# Mutational Analysis of a Nanobody Interface with a Mannitol EIIA Domain

The target is the PTS EIIA type-2 domain of the PTS system mannitol-specific EIICBA component from Buchnera aphidicola subsp. Acyrthosiphon pisum.

Target sequence: FQLNEENIILNQYASNKEEAINIVGKHLVKQGYVKFDYIDSMLEREKMASTWLGESIALPHGTIEAKDSVLKTGIIFCQFPKGVRFGEDVDDIAYLVIGIAAKNNEHIMVVSNITNALDKKDTIQRLSHTTSIKEALSLLTME

Starting nanobody, numbered sequentially along the chain: EVQLVESGGGLVQPGGSLRLSCAASRFTLDDYNNYWVRQAPGKGLEWVSEIEPGSDYTKYPDSVKGRFTISRDNAKNTLYLQMNSLRPEDTAVYYCAALNLGESPRLPGRIKYYRGQGTLVTVSS

Structure prediction before any mutation:
């Protein structure tokens, strides 16, 4: 998949993970990745167990039953500078909430590309605080 | 702590065969979707095979279908990729990976991703 500035949403606020998932899900709909009912599927998936990945990152996505609501593979990268608790521990705070839509078995490529981009020194810290969409895109696509 | 270790890469002539192995430690492969992914020089990652948790159901992209076979030995906690009829365009670093995005009934909801260090396969005359 390809990432551009339209996939990056900076400086968002949410008081809880459900609100953050709604923000990200609405952008997934707006950009044509998913049908509207995918948002409820994302909320249902989060109830099963948190999509907390660790290291300031959450990966909200829909249930398996919502496969037909995914129109194309892609992500919405959403920054919450004040953090949103996603995990069960009080310290499981996501500053980067990445909404995932993937067709078929493309999930592995999405997760692999995200983890490769974020595995560089200071990249997560910079993405959590940047105010520049161009800088964010550069960090997410830089080899 | 948790590791996936690939082996079996090397230099092979076009039309040849190789078998890659991936040993998992400290977690059970069969609880996850298991994959082989590859990265050719100067190219992005490409998925080349998948086997589902708890089953023998396998999937392949058209580029390798009929030539590559993924398998898992649960007693040895080891993933394999049998590659036949190799072509120069199959030259890449091959990684095994295990992923759960919440679909596995044994790992409900929890995100886990593991990938090994890779093994190089060179297909050349």
């Amino acid at each position: 998949f390809q990432l551009n500035e339209e996939n990056i949403i900076l400086n968002q606020y949410a008081s809880n993970k459900e609100e953050a998932i709604n923000i990200v899900g609405k952008h997934l709909v707006k950009q044509g990745y998913v049908k509207f009912d995918y948002i409820d599927s994302m909320l249902e998936r989060e109830k099963m167990a948190s999509t907390w990945l660790g290291e300031s990152i959450a990966l909200p996505h829909g249930t398996i039953e919502a496969k037909d609501s995914v129109l194309k593979t892609g992500i919405i990268f959403c920054q919450f500078p004040k953090g949103v608790r996603f995990g069960e521990d009080v310290d499981d705070i996501a500053y980067l909430v990445i909404g995932i839509a993937a067709k078929n078995n493309e999930h592995i490529m999405v997760v692999s590309n995200i983890t490769n981009a974020l595995d560089k020194k200071d990249t997560i810290q910079r993405l959590s605080h940047t105010t520049s969409i161009k800088e964010a895109l550069s960090l997410l696509t830089m080899e | 702590e948790v590791q996936l270790v690939e082996s079996g890469g090397g230099l092979v002539q076009p039309g040849g065969s190789l078998r890659l192995s991936c040993a998992a430690s400290r977690f059970t492969l069969d609880d996850y979707n298991n994959y082989w992914v590859r990265q050719a020089p100067g190219k992005g990652l490409e998925w080349v095979s998948e086997i589902e948790p708890g089953s023998d159901y396998t999937k392949y992209p058209d580029s390798v279908k009929g030539r590559f076979t993924i398998s898992r030995d649960n007693a040895k906690n080891t993933l394999y990729l049998q590659m036949n009829s190799l072509r120069p365009e199959d030259t890449a670093v091959y990684y095994c990976a295990a992923l759960n995005l919440g679909e596995s009934p044994r790992l409900p909801g929890r995100i886990k991703y593991y990938r090994g260090q890779g093994t190089l396969v060179t297909v050349s005359s």

All structures and binding effects described here are computed predictions, and none has been measured.

## The helical face and the surface around target H61

Following I111L/Y113F in the binder's CDR3, the complex is predicted to be about as stable as the starting one, which remains the parent. Leucine keeps the contacts with target T51 and L59 and adds L53. Phenylalanine, lacking a hydroxyl, loses the hydrogen bond to target S112 as well as the contact with T115. Gains and losses may cancel.

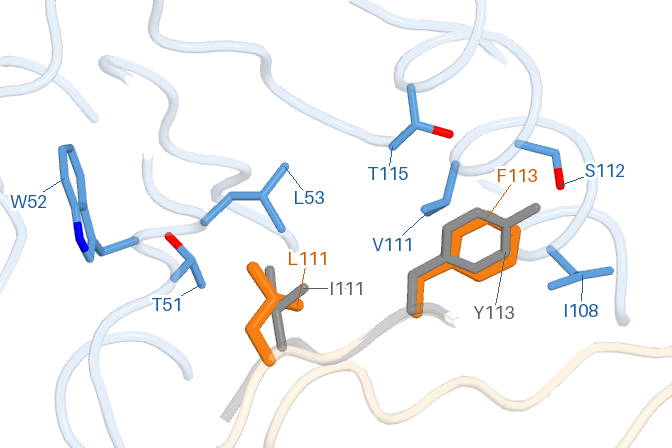
I111L/Y113F near target T51, L53, S112 and T115, with old side chains in gray, new ones in orange and target residues in blue. These views use one predicted model apiece and draw its polar contacts as dashes; a bond that most other predictions lack is treated as absent in the text.

The predicted effect of Y35I, in CDR1, on binding is negative. Isoleucine still meets I108 on the target helix, but binder W47 and Y113 both lose touch with that residue. The tyrosine ring may therefore help position its aromatic neighbours, and it is retained.

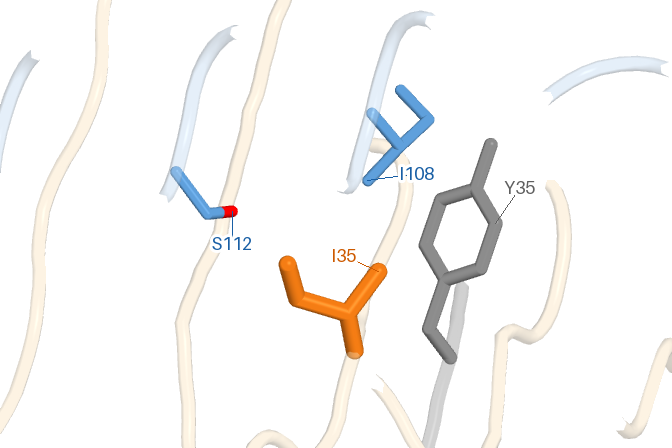
Y35I beside target I108 and S112.

For L101F/I111L, predicted binding goes up, and this mutant becomes the parent. Binder residue 101 keeps its backbone hydrogen bonds to target R45 and H61, while the ring extends its packing from H61 and H107 to the nonpolar I100 and V111. Binder L111 exchanges target T51 for L53.

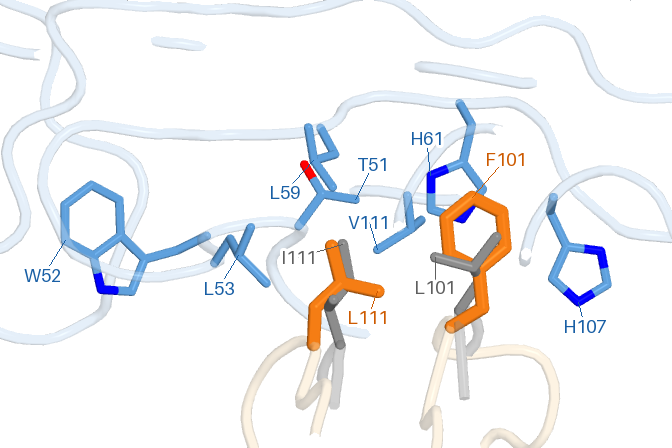
L101F/I111L among target L53, L59, H61, H107 and V111.

With the reversion F101L in place, the modelled target is engaged less well than by the parent. The contacts with target I100 and V111 disappear, although the backbone bonds survive. Because binder L111 is unchanged, this mutant isolates the value of the ring, which probably fills the site more completely than leucine.

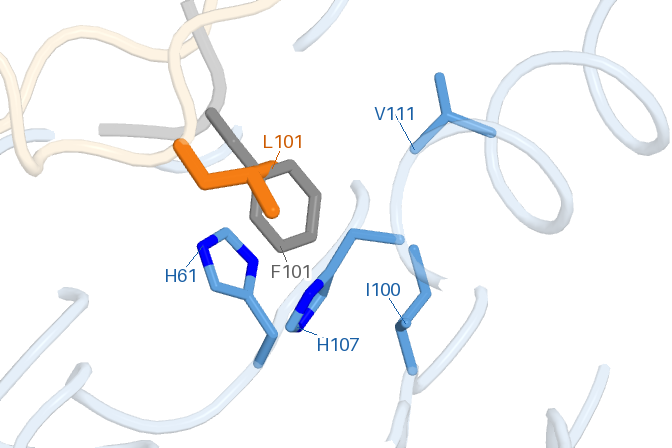
F101L facing target H61, I100, H107 and V111.

When A97M is tried, binding holds steady in the model, and the parent is kept. Alanine only grazes target I108, whereas methionine rests against S112. Binder Y113, however, loses its hydrogen bond to that serine, so the longer side chain may simply compete for an occupied surface.

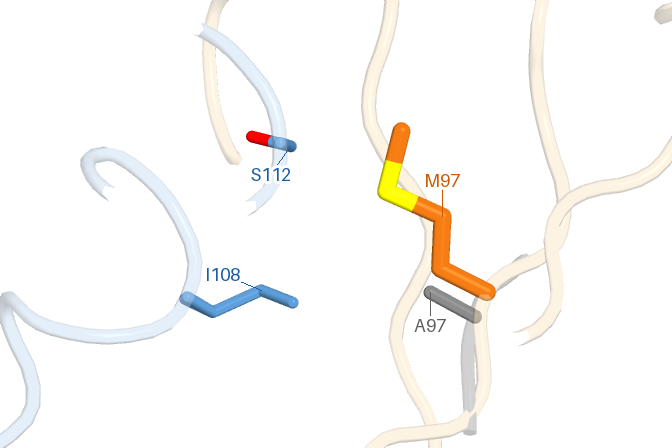
A97M next to target I108 and S112.

## CDR3 and the target loop around A49

Following L99N/G109M, the complex is predicted to be far less stable, and the binder cannot be placed reliably. In the parent, L99 lies against target H107, I108 and V111, while G109 skims A49 and S50. A polar amide may suit that largely nonpolar patch poorly, and methionine may restrict the loop, but the two effects cannot be separated.

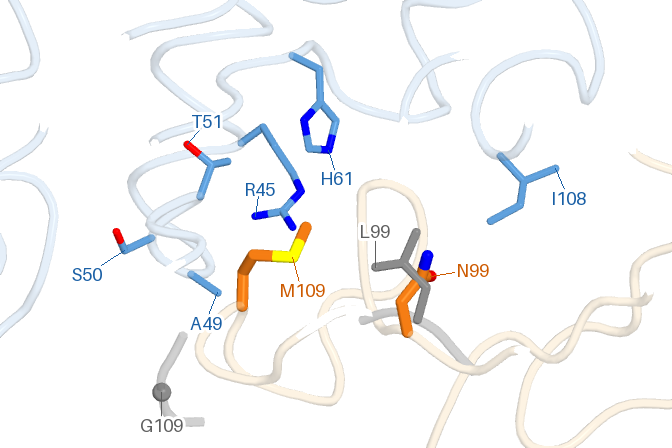
L99N/G109M, with the old binder laid onto the new pose, near target R45, A49, S50, H61 and I108.

The effect of G109D on computed binding is probably negative, so glycine stays. Aspartate makes only marginal contact with target A49 and finds no bonding partner. The contacts explain little, though a need for glycine's flexibility would fit both replacements at this position.

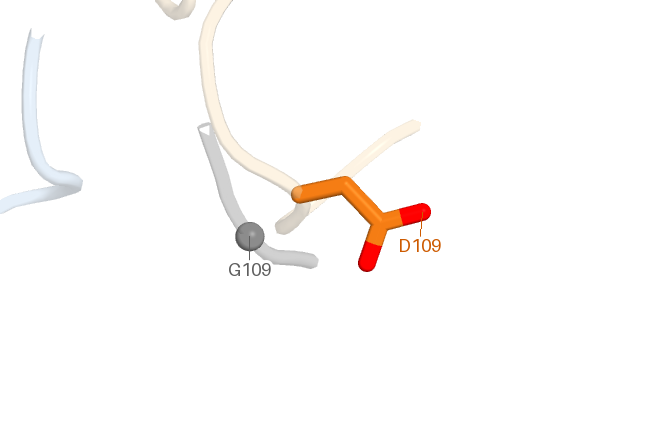
G109D, with no target residue near enough to be drawn.

For R110F, predicted binding stays about level, and the parent is unchanged. Arginine brushes target S50, W52 and D92, and phenylalanine merely brushes R45 and A49 instead. An aromatic ring seems to offer little without a surface to settle against.

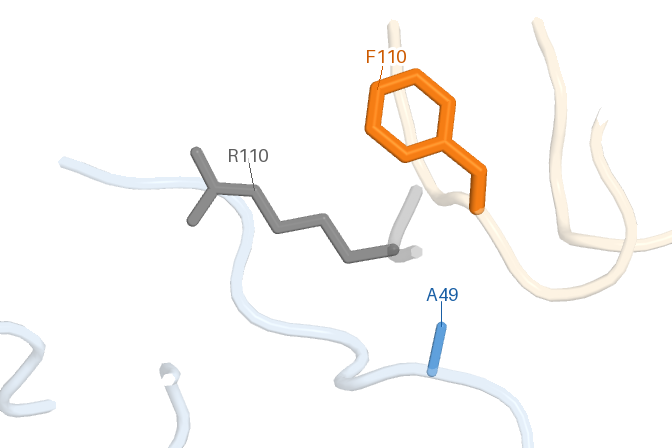
R110F near target A49, with the old binder superimposed on the new pose.

## The target loop around I64 and the adjoining helix

With F101Y/E103L in place, the target is predicted to be engaged better than by the parent, and both mutations are carried forward. Tyrosine preserves the contacts of phenylalanine, while leucine adds target T63 to the contact with I64. An uncharged side chain plausibly suits that isoleucine, but neither mutation is tested alone.

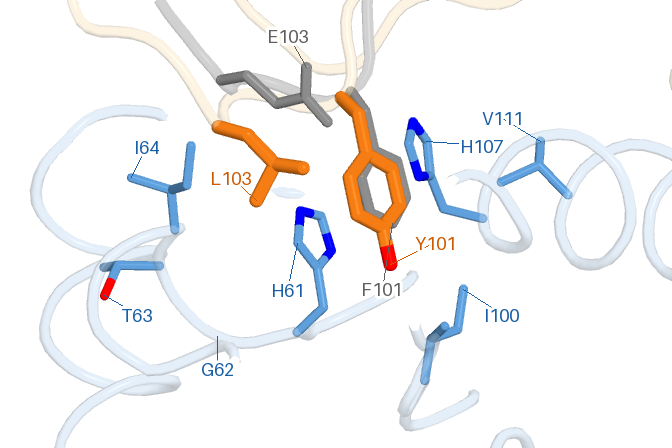
F101Y/E103L alongside target H61, T63, I64, I100 and H107.

When Y101F/Y113F is tried, modelled binding probably drops, and both tyrosines stay. The contacts of binder residue 101 are unaltered. Target S112, by contrast, loses its hydrogen bond with binder residue 113 and its packing with framework L45, which could account for a decline.

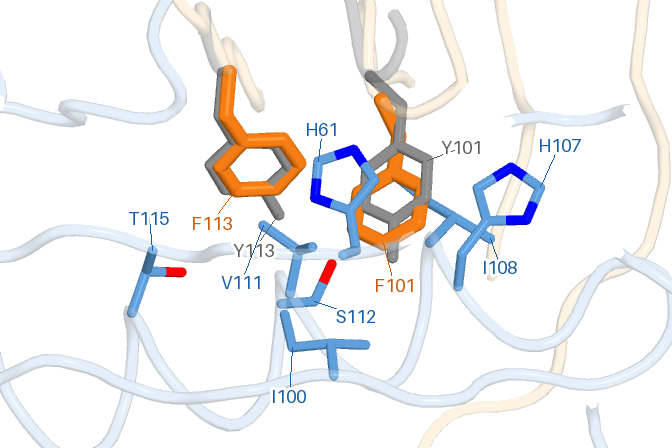
Y101F/Y113F against target H61, H107, V111, S112 and T115.

Following N33T/Y101F, the predicted complex is probably less stable, and the parent stands. Binder residue 33 has no persistent target contact in either form, and residue 101 keeps its partners, so the contacts offer no explanation. The recurrence of Y101F in this mutant and the previous one hints at a preference for tyrosine without establishing it.

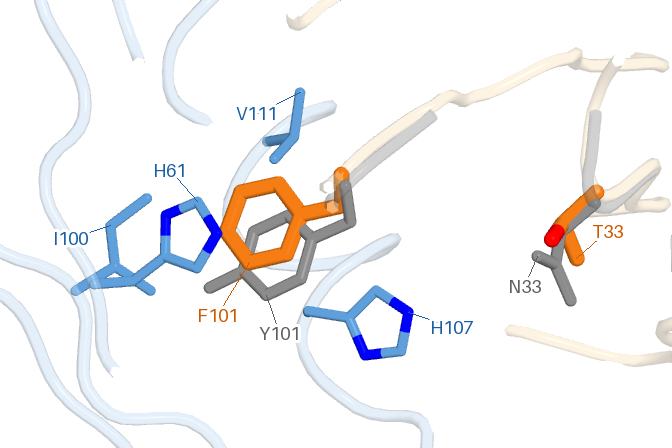
N33T/Y101F with target H61, I100, H107 and V111.

The predicted effect of G102P/L103D on binding is strongly negative. Aspartate gives up leucine's packing with target T63 and I64 and places its negative charge close to that of E65. Proline reaches target I64, but the adjacent binder Y101 loses its backbone bonds to target R45 and H61. Charge repulsion and a constrained backbone may both contribute.

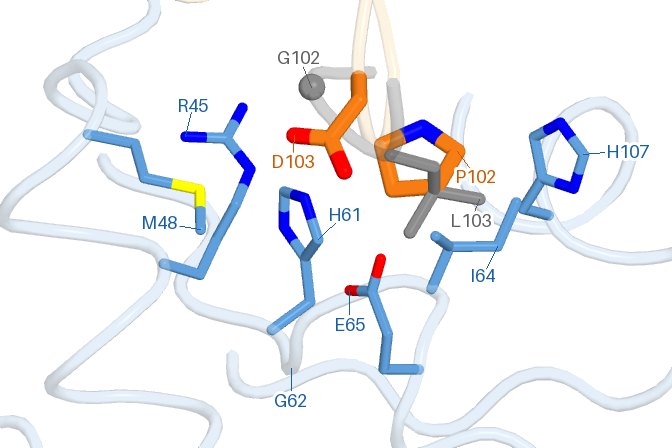
G102P/L103D near target R45, H61, I64 and E65.

For Y35W/K59N, predicted binding goes down sharply, leaving no trustworthy bound arrangement. In the parent, Y35 hydrogen-bonds to target H107 and leans on I108, whereas binder K59 scarcely reaches target N105. The bulkier tryptophan may not fit the tyrosine's site, although a cost from K59N cannot be excluded.

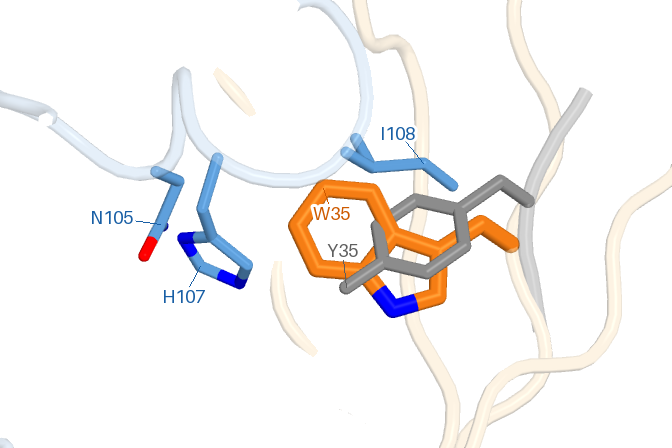
Y35W beside target N105, H107 and I108.

With G102E in place, the target is engaged better in the model, and this mutant becomes the parent. Glycine's backbone bond to target R45 gives way to packing against I64, presumably through glutamate's methylene groups. In the new parent, binder L103 lies against target R45, M48 and A49 rather than T63 and I64, suggesting that some of the benefit comes from a resettled loop.

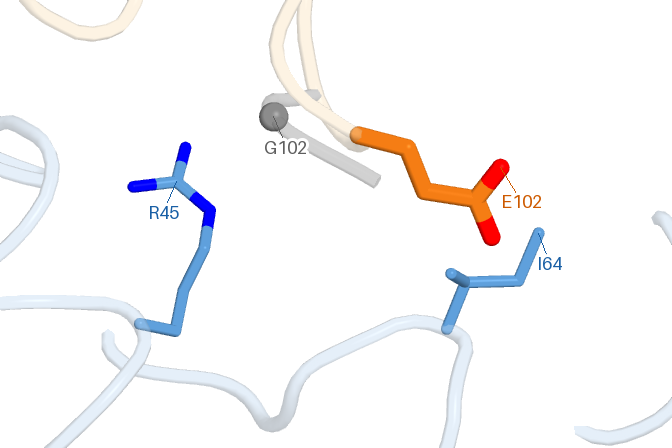
G102E with target R45 and I64.

When L103Y/Y113Q is tried, computed binding holds steady, and the parent is kept. Tyrosine 103 retains target M48 and A49 but loses R45. Glutamine forfeits the ring's packing along the target helix, yet hydrogen-bonds to both S112 and T115. Binder R115 also gains bonds to target T115, so polar contacts may compensate for the lost packing.

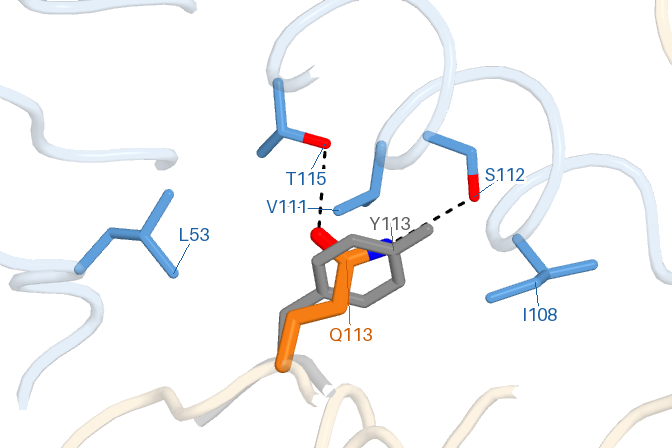
Y113Q facing target L53, I108, V111, S112 and T115.

## The interface as a whole

The best design carries L101Y/G102E/E103L/I111L. Its interface is modelled with confidence, and it is predicted to bind far better than the starting nanobody.

Final sequence: EVQLVESGGGLVQPGGSLRLSCAASRFTLDDYNNYWVRQAPGKGLEWVSEIEPGSDYTKYPDSVKGRFTISRDNAKNTLYLQMNSLRPEDTAVYYCAALNYELSPRLPGRLKYYRGQGTLVTVSS

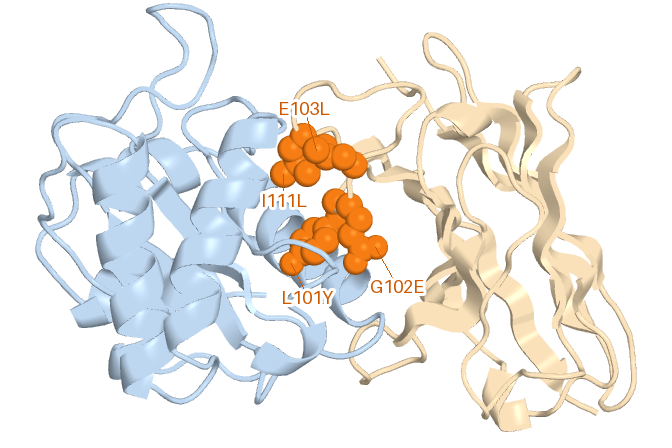
The final complex, with the target in pale blue, the binder in pale orange and side chains that differ from the start as orange spheres.

The predictions favor an aromatic residue at binder position 101, probably tyrosine, with its ring against target H61, I100, H107 and V111 and its backbone bonded to R45 and H61. Beside it, they favor glutamate over glycine at 102, reaching target I64, and a large uncharged residue at 103. Binder L111 covers target T51, L53 and L59, although its advantage over isoleucine is unproven.

Against the target helix, the favored design surrounds I108 with binder Y35, V37, W47, L99 and Y113. Position 113 appears best served by a side chain that can hydrogen-bond to target S112. Extra bulk at binder 97 and a ring at 110 bring no predicted gain.

The predictions argue against leucine at binder 101, isoleucine at 35 and probably aspartate at 109. On the evidence of paired mutations only, they also discourage tryptophan at 35, a polar residue at 99, proline at 102 and aspartate at 103, where its charge approaches target E65.